Mutating a nanobody against a Citrus prolamin-like protein

The target is a prolamin-like domain-containing protein from Citrus.

Target sequence: MLNPMNSHFRRRQLTSIFYKKCTKKMTSDCSENIFVYMFDDVEVNRTCCLELVQMGEACHFALVENVFSSPVYKANANSGLLRSRNLWNQCAILADEYD

Starting nanobody, numbered sequentially like the target: QVQLVESGGGPVEAGGSLRLSCAASGRTSNILNMAWFRQAPGKEREFLSVLSWRLGRTSIADSVKGRFTMSRDPAKITVYLQMNGLKPEDTAVYYCAAATFLIGLFNTDPEGYDDWGQGTQVTVSS

Predicted complex (target, then binder):
């Protein structure tokens, strides 16, 4: 029965380090703007779109998947993941046009 | 930054009840989640419950399910932990925590929370 279940704790610590590195690339105000967008029809402003793209796609979807694995948010996972993908696409287009 | 102040702790006899409060102030509009943790002497900080501020939804750790409930008062930016059927093993410092970044939605991990209160002592006597 010995599975590396003890490594589950270590994996969570390494995952937390990854997420902390991701969030250092984004301000808390933009974090909130993006979070609210996943649930409501609010606009993500241009500054926060640029912060999102600078943070990067891997960070964005990892953070979003973590949000919707939470017991308090997982009921919204289908719509939230679709909205987050739409947001990435919108912001990526905006950032490319800015350059 | 959010400032958090816990209250309502103290001595209580086994089988008794307590209601803890955590009042938030500062940049409270950025709060995504609030949570309760506890830490007994010599133990790691243990997750108890989490509330999604926007949705009003809560989740309670299995170890205290049926005895503890979490609630909020949005008018005061305050969360509560109602603790019933208290046992000596519930003796701990109880902490309130707030998450204000997407990463802080790591609901059961203390590292997911940006702001912490100073804690309130609960002591359950036999």
């Amino acid at each position: 029965m010995l599975n590396p279940m003890n490594s589950h704790f270590r994996r969570r610590q390494l995952t937390s380090i990854f997420y902390k590195k991701c969030t250092k690339k984004m301000t808390s105000d933009c974090s909130e703007n993006i979070f609210v967008y996943m649930f409501d029809d609010v606009e993500v402003n241009r500054t926060c779109c640029l912060e999102l793209v600078q943070m990067g796609e891997a960070c964005h979807f990892a953070l979003v998947e973590n949000v919707f694995s939470s017991p308090v948010y997982k009921a919204n996972a289908n719509s939230g993941l679709l909205r987050s993908r739409n947001l990435w696409n919108q912001c990526a287009i905006l950032a490319d046009e800015y350059d | 930054q959010v400032q958090l102040v816990e209250s309502g702790g103290g001595p209580v006899e086994a089988g008794g009840s307590l209601r803890l409060s955590c009042a938030a102030s500062g940049r409270t509009s950025n709060i995504l989640n609030m949570a309760w943790f506890r830490q007994a002497p010599g133990k790691e900080r243990e997750f108890l419950s989490v509330l999604s501020w926007r949705l009003g939804r809560t989740s309670i750790a299995d170890s205290v399910k049926g005895r503890f409930t979490m609630s909020r008062d949005p008018a005061k930016i305050t969360v509560y932990l109602q603790m019933n059927g208290l046992k000596p093993e519930d003796t701990a410092v109880y902490y309130c925590a707030a998450a204000t970044f997407l990463i802080g939605l790591f609901n059961t991990d203390p590292e997911g929370y940006d702001d912490w209160g100073q804690g309130t002592q609960v002591t359950v006597s036999s």

All structures and binding effects described here come from prediction, not from measurement.

1. With Ser52Leu/Phe101Leu/Leu105Ser in place, predicted binding is far weaker than for the parent, the starting nanobody. In the parent, Ser52 of CDR2 lies against target Val72 and Tyr73 and hydrogen-bonds to the tyrosine. In CDR3, Phe101 rests on target Ser28 and Ser31, and Leu105 grazes target Asn66 and Val67. The variant cannot be placed reliably, but leucine lacks the serine hydroxyl, which may contribute to the loss.

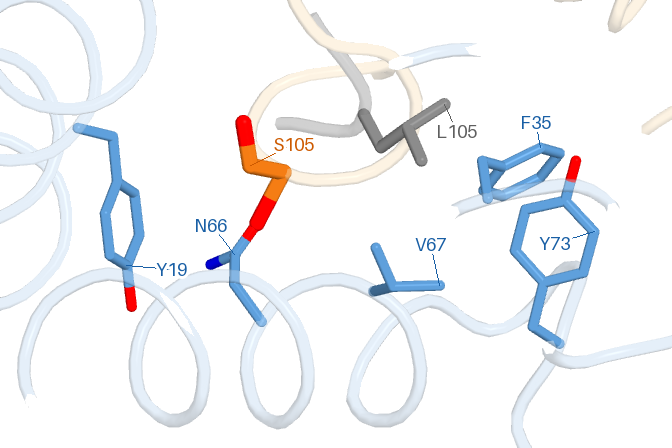
Leu105Ser near target Asn66 and Val67, with the old side chain gray, the new one orange and target residues blue. The close-ups each come from a single predicted structure, whose polar contacts are dashed; the description keeps to bonds found in a majority of the models.

2. Under Phe106Val/Asp109Thr, the computed affinity hardly moves, and the parent stays. Phe106 lies along a target helix at Thr15, Ser16 and Tyr19, whereas the smaller valine only brushes target Asn66. Thr109 sits more closely against target Arg12 than the aspartate does, so gains may offset losses.

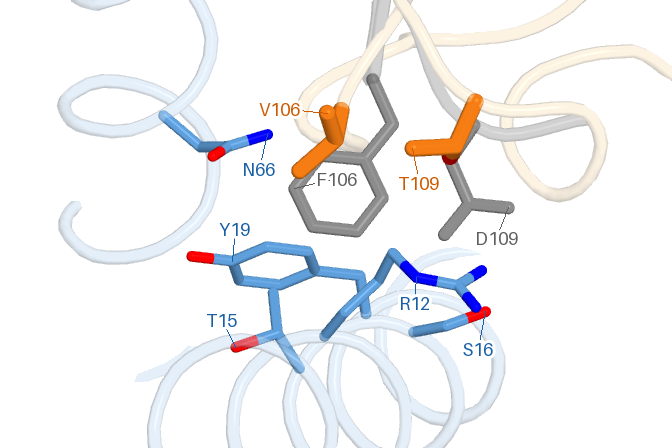
Phe106Val/Asp109Thr with target Arg12, Thr15, Ser16, Tyr19 and Asn66.

3. One would expect the Ser52Tyr/Thr58Ile/Phe101Leu variant to bind far more weakly than the parent. Thr58 only skims target Val72, and the new contacts are uncertain. As in design 1, Ser52 grows and Phe101 loses its ring. Crowding at target Val72 and Tyr73 is plausible, although no mutation is tested alone.

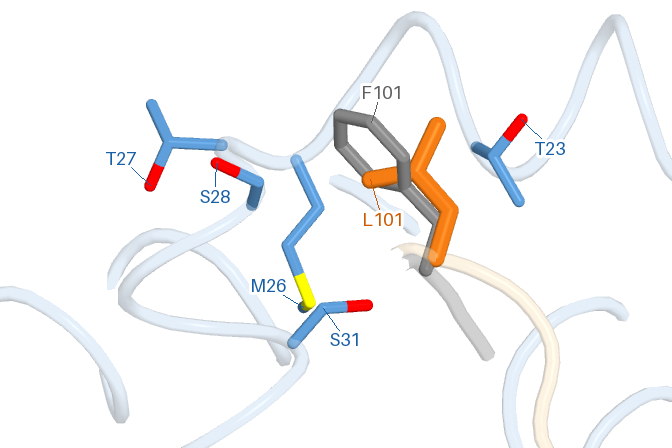
Phe101Leu laid onto the parent's pose, near target Met26, Ser28 and Ser31.

4. With Asn33Lys/Asp109Leu in place, modelled binding is weaker than for the parent. Asn33 of CDR1 touches and hydrogen-bonds to target Tyr73, while Asp109 scarcely reaches target Arg12. No dependable complex emerges. Since position 109 tolerates threonine, suspicion falls more on the long, charged lysine replacing a short hydrogen-bonding group.

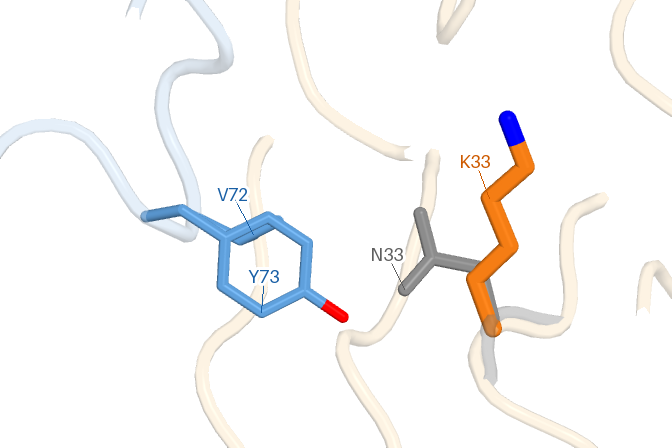
Asn33Lys laid onto the parent's pose, beside target Val72 and Tyr73.

5. Under Phe101Tyr/Asp109Ser, the predicted affinity stays about level, and neither mutation is kept. Tyr101 trades the phenylalanine's packing against target Ser28 and Ser31 for a light touch on Ser31. Ser109 remains marginal at target Arg12, and binder Glu111 loses its hydrogen bond to target Ser16. These contacts appear to matter little.

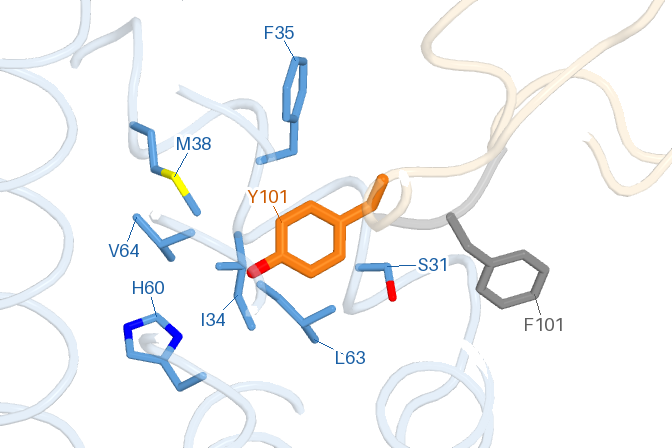
Phe101Tyr with target Ser31, Ile34, Phe35, Met38 and Leu63.

6. The Asn30Gly/Leu55Gly/Leu102Phe variant is expected to bind more weakly than the parent. Beforehand, Asn30 skirts target Ser28, Asp29 and Glu32, Leu55 covers target Tyr73, and Leu102 meets target Phe35. The new arrangement is unresolved. Glycine removes the hydrophobic side chain at 55 and may loosen both CDR1 and CDR2, obscuring any effect of Phe102.

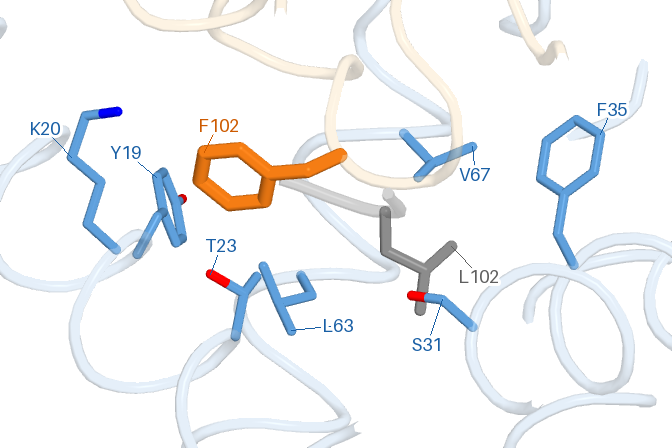
Leu102Phe laid onto the parent's pose, near target Phe35, Leu63 and Val67.

7. With Ser52Glu/Leu102Val/Ile103Val in place, computed binding is much weaker than for the parent, and no trustworthy pose results. The valines shorten Leu102, which meets target Phe35, and Ile103, which just reaches target Lys20. Larger aliphatic, aromatic and acidic residues at 52 have now each accompanied a large loss, suggesting that the space beside target Val72 and Tyr73 suits a small side chain.

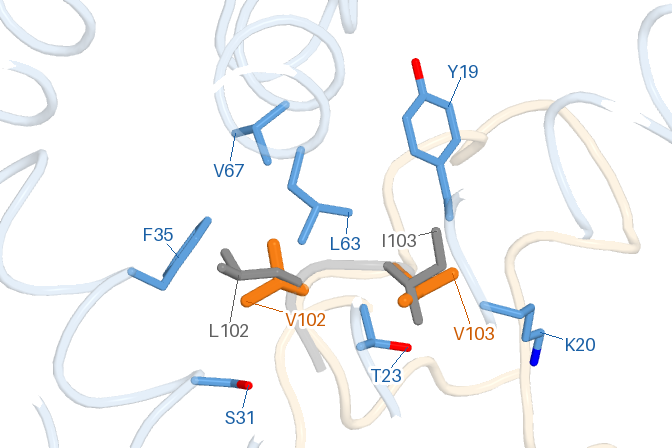
Leu102Val/Ile103Val with target Lys20, Phe35, Leu63 and Val67.

8. Under Arg54Val/Ile103Met, the modelled affinity is essentially unchanged, so the parent stands. Val54 keeps the arginine's contact with target Phe35 but gives up target Val36 and the salt bridge to Asp40. Met103 grazes target Tyr19 and Thr23 instead of Lys20. The salt bridge seems dispensable in this setting, perhaps because valine preserves some nonpolar packing.

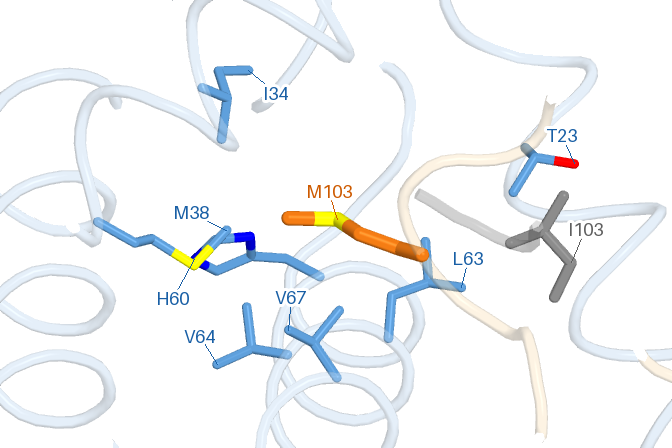
Ile103Met with target Thr23, Ile34, Met38 and Leu63.

9. One would expect Phe101Ser/Leu102Phe/Ile103Val to bind about as tightly as the parent, which is retained. Phe102 reaches beyond target Phe35 to Met38, Leu63 and Val67, a hydrophobic patch formed by helices. Val103 settles against target Lys20, but Ser101 has no lasting contact. The broader packing at 102 may balance the ring lost at 101.

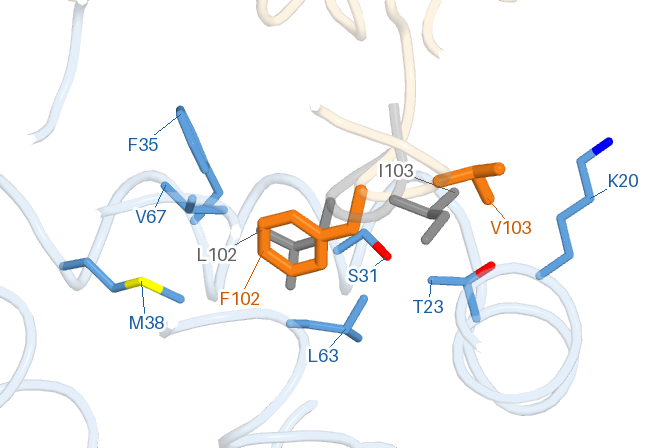
Leu102Phe/Ile103Val with target Lys20, Phe35, Met38, Leu63 and Val67.

10. With Leu32Phe/Leu102Tyr/Phe106Leu in place, predicted binding roughly matches the parent's, and nothing carries forward. Phe32 keeps the leucine's contact with target Phe35 and its backbone hydrogen bond to target Tyr73, and adds target Glu32. Tyr102 covers the same hydrophobic patch as phenylalanine, plus target Ser31. Leu106, however, loses hold of the target helix around Tyr19, possibly cancelling these gains.

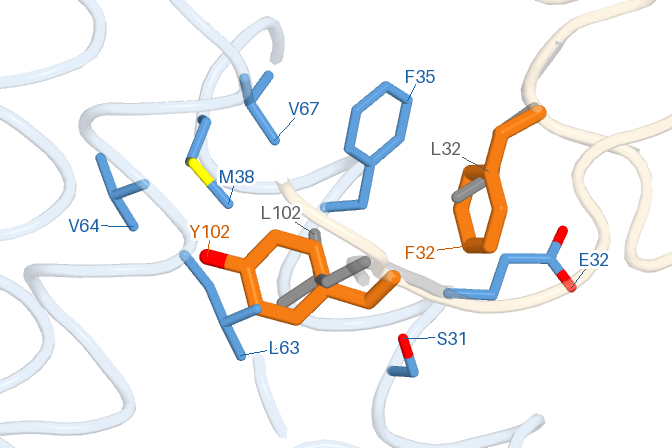
Leu32Phe/Leu102Tyr with target Glu32, Phe35, Met38, Leu63 and Val67.

11. Under Asn30Ser/Ile103Phe/Thr108Pro, the computed affinity barely shifts, and the parent remains. Phe103 leans on target Lys20 more fully than isoleucine does, Ser30 only brushes target Glu32, and position 108 makes no steady contact before or after. These positions look peripheral in this parent.

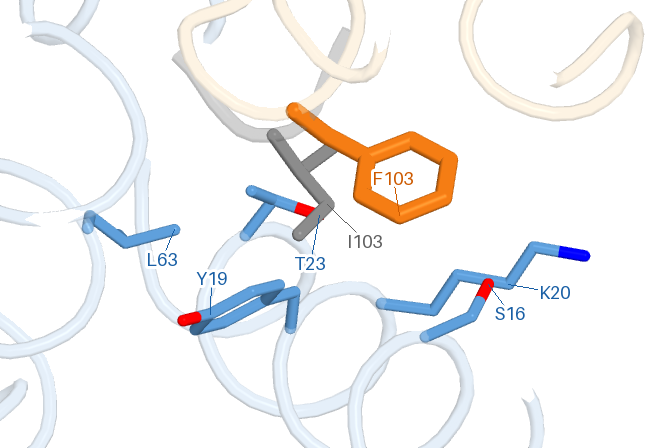
Ile103Phe with target Tyr19, Lys20 and Thr23.

12. The Arg57Thr/Leu105Ala variant is expected to bind more tightly, and it becomes the parent. Thr57 loses the arginine's hydrogen bond to target Asn76 but still touches target Val72 and hydrogen-bonds to its backbone. Ala105 nestles against target Asn66, which leucine only grazes, and binder Leu55 gains target Phe39. Shorter side chains may let the loops sit closer, although the credit cannot be divided.

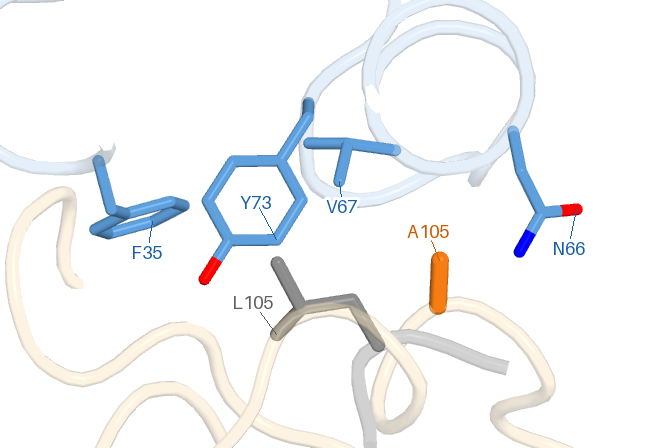
Leu105Ala with target Phe35, Asn66, Val67 and Tyr73.

13. With Leu55Arg/Phe101Met in place, modelled binding is weaker than for the new parent. Arg55 touches target Phe39 and Tyr73 just as leucine does, and Met101 extends from target Ser31 to Thr23 and Ser28. The contacts alone do not explain the decline. One possibility is the cost of stripping water from a charged group at an aromatic surface.

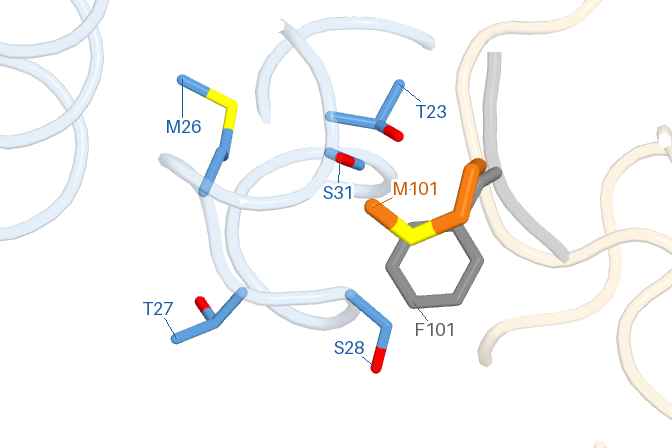
Phe101Met with target Thr23, Met26, Ser28 and Ser31.

14. Under Ser29Ile/Arg54Ser, the predicted affinity falls steeply, and the binder has no reliable placement. In the parent, Ser29 barely reaches target Glu32, while Arg54 lies across target Val36 and Phe39 and pairs with Asp40. Given that valine is tolerated in design 8, the missing salt bridge is an incomplete explanation. Serine may also sacrifice nonpolar packing, or Ile29 may disturb CDR1.

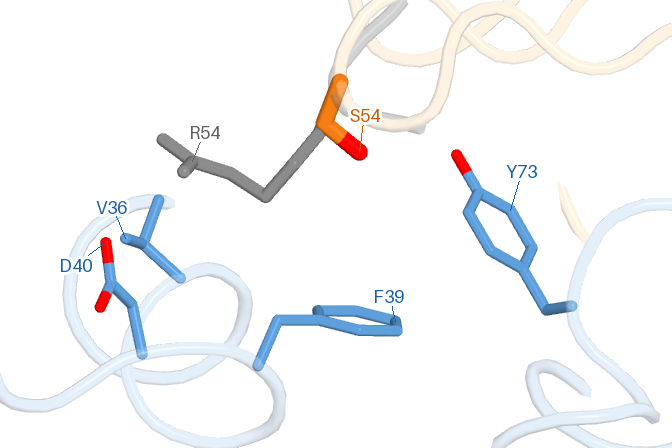
Arg54Ser with target Val36, Phe39, Asp40 and Tyr73.

15. One would expect Asn33Asp/Asn107Pro to bind more tightly than the parent, and both mutations carry forward. Asp33 preserves the packing and hydrogen bond to target Tyr73, and its carboxylate may accept that bond more strongly than the amide. Pro107 exchanges a hydrogen bond to target Ser70 for contact with target Pro71, and may stiffen CDR3. Either change could supply the gain.

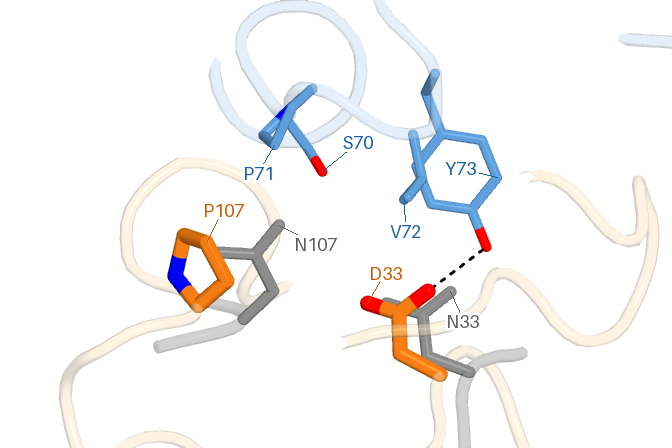
Asn33Asp/Asn107Pro with target Ser70, Pro71, Val72 and Tyr73.

16. With Leu102Phe/Ile103Gly/Ala105Gly in place, computed binding is far stronger, and this design becomes the parent. Where Leu102 meets target Phe35, Phe102 also engages target Ser31, Ile34, Met38, Leu63 and Val67, and its backbone hydrogen-bonds to Ser31. Gly103 turns a glancing contact with target Asn66 into a backbone hydrogen bond, and Gly105, like the alanine, bonds to Asn66 through its backbone. Binder Phe101 gains target Met26 and Leu63, while Pro107 leaves target Pro71. Designs 6 and 9 contain Phe102 without improving, so the ring may need the flexible glycines, or the inherited mutations, to seat well.

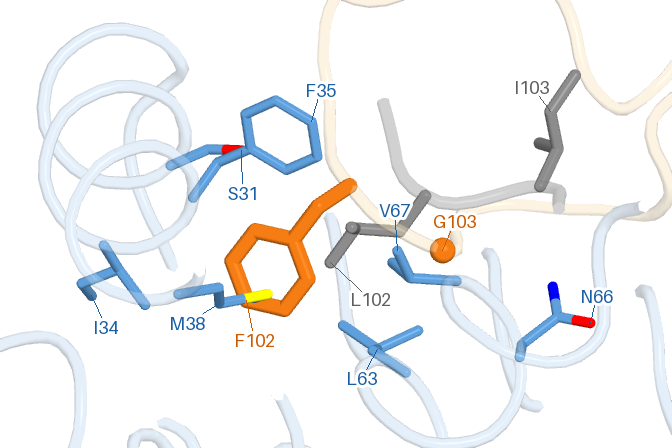
Leu102Phe/Ile103Gly with target Ser31, Ile34, Phe35, Met38, Leu63, Asn66 and Val67.

17. Under Asp33Val/Gly103Ile, the modelled affinity drops sharply, and the parent is kept. Val33 cannot make the aspartate's hydrogen bond and only skims target Val72 and Tyr73. Ile103 loses the backbone bond to target Asn66, and binder Phe101 withdraws from target Met26. Losing polar anchors in both CDR1 and CDR3 probably explains the fall, in unknown proportions.

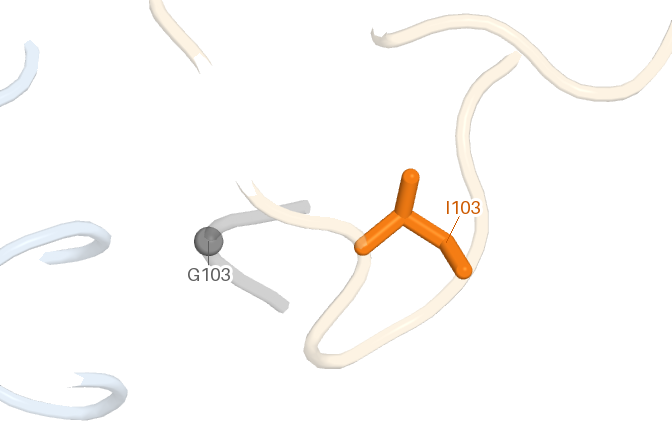
Gly103Ile with the old binder laid onto the new pose and no target residue close enough to be drawn.

The best overall is design 16, which carries Asn33Asp/Arg57Thr/Leu102Phe/Ile103Gly/Leu105Gly/Asn107Pro. Its interface is modelled with confidence, and it is predicted to bind far more tightly than the starting nanobody.

Final sequence: QVQLVESGGGPVEAGGSLRLSCAASGRTSNILDMAWFRQAPGKEREFLSVLSWRLGTTSIADSVKGRFTMSRDPAKITVYLQMNGLKPEDTAVYYCAAATFFGGGFPTDPEGYDDWGQGTQVTVSS

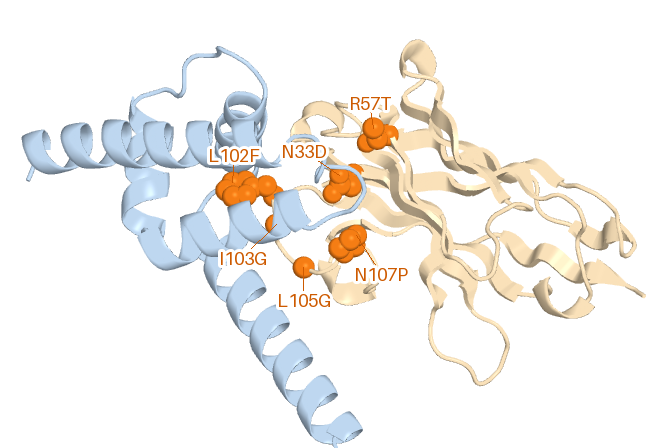
The final complex, with the target pale blue, the binder pale orange and side chains that differ from the start as orange spheres.

The predictions favor a binder that places phenylalanine at 102 on the hydrophobic patch of target Ile34, Phe35, Met38, Leu63 and Val67, together with glycines at 103 and 105 whose backbones bond to target Asn66. Binder Phe101 extends this packing toward target Met26. At the target loop bearing Val72 and Tyr73, they favor short polar side chains, namely aspartate at 33, serine at 52 and threonine at 57. Nearby, binder Leu32, Leu55 and Arg54 cover target Phe35 and Phe39, with the arginine also pairing with target Asp40. Binder positions 106, 108 and 109 appear more forgiving.

The changes to avoid, each seen only alongside other mutations, are a larger residue at 52, lysine or valine at 33, serine at 54, glycine or arginine at 55, and a return to isoleucine at 103 once the loop bonds there to target Asn66.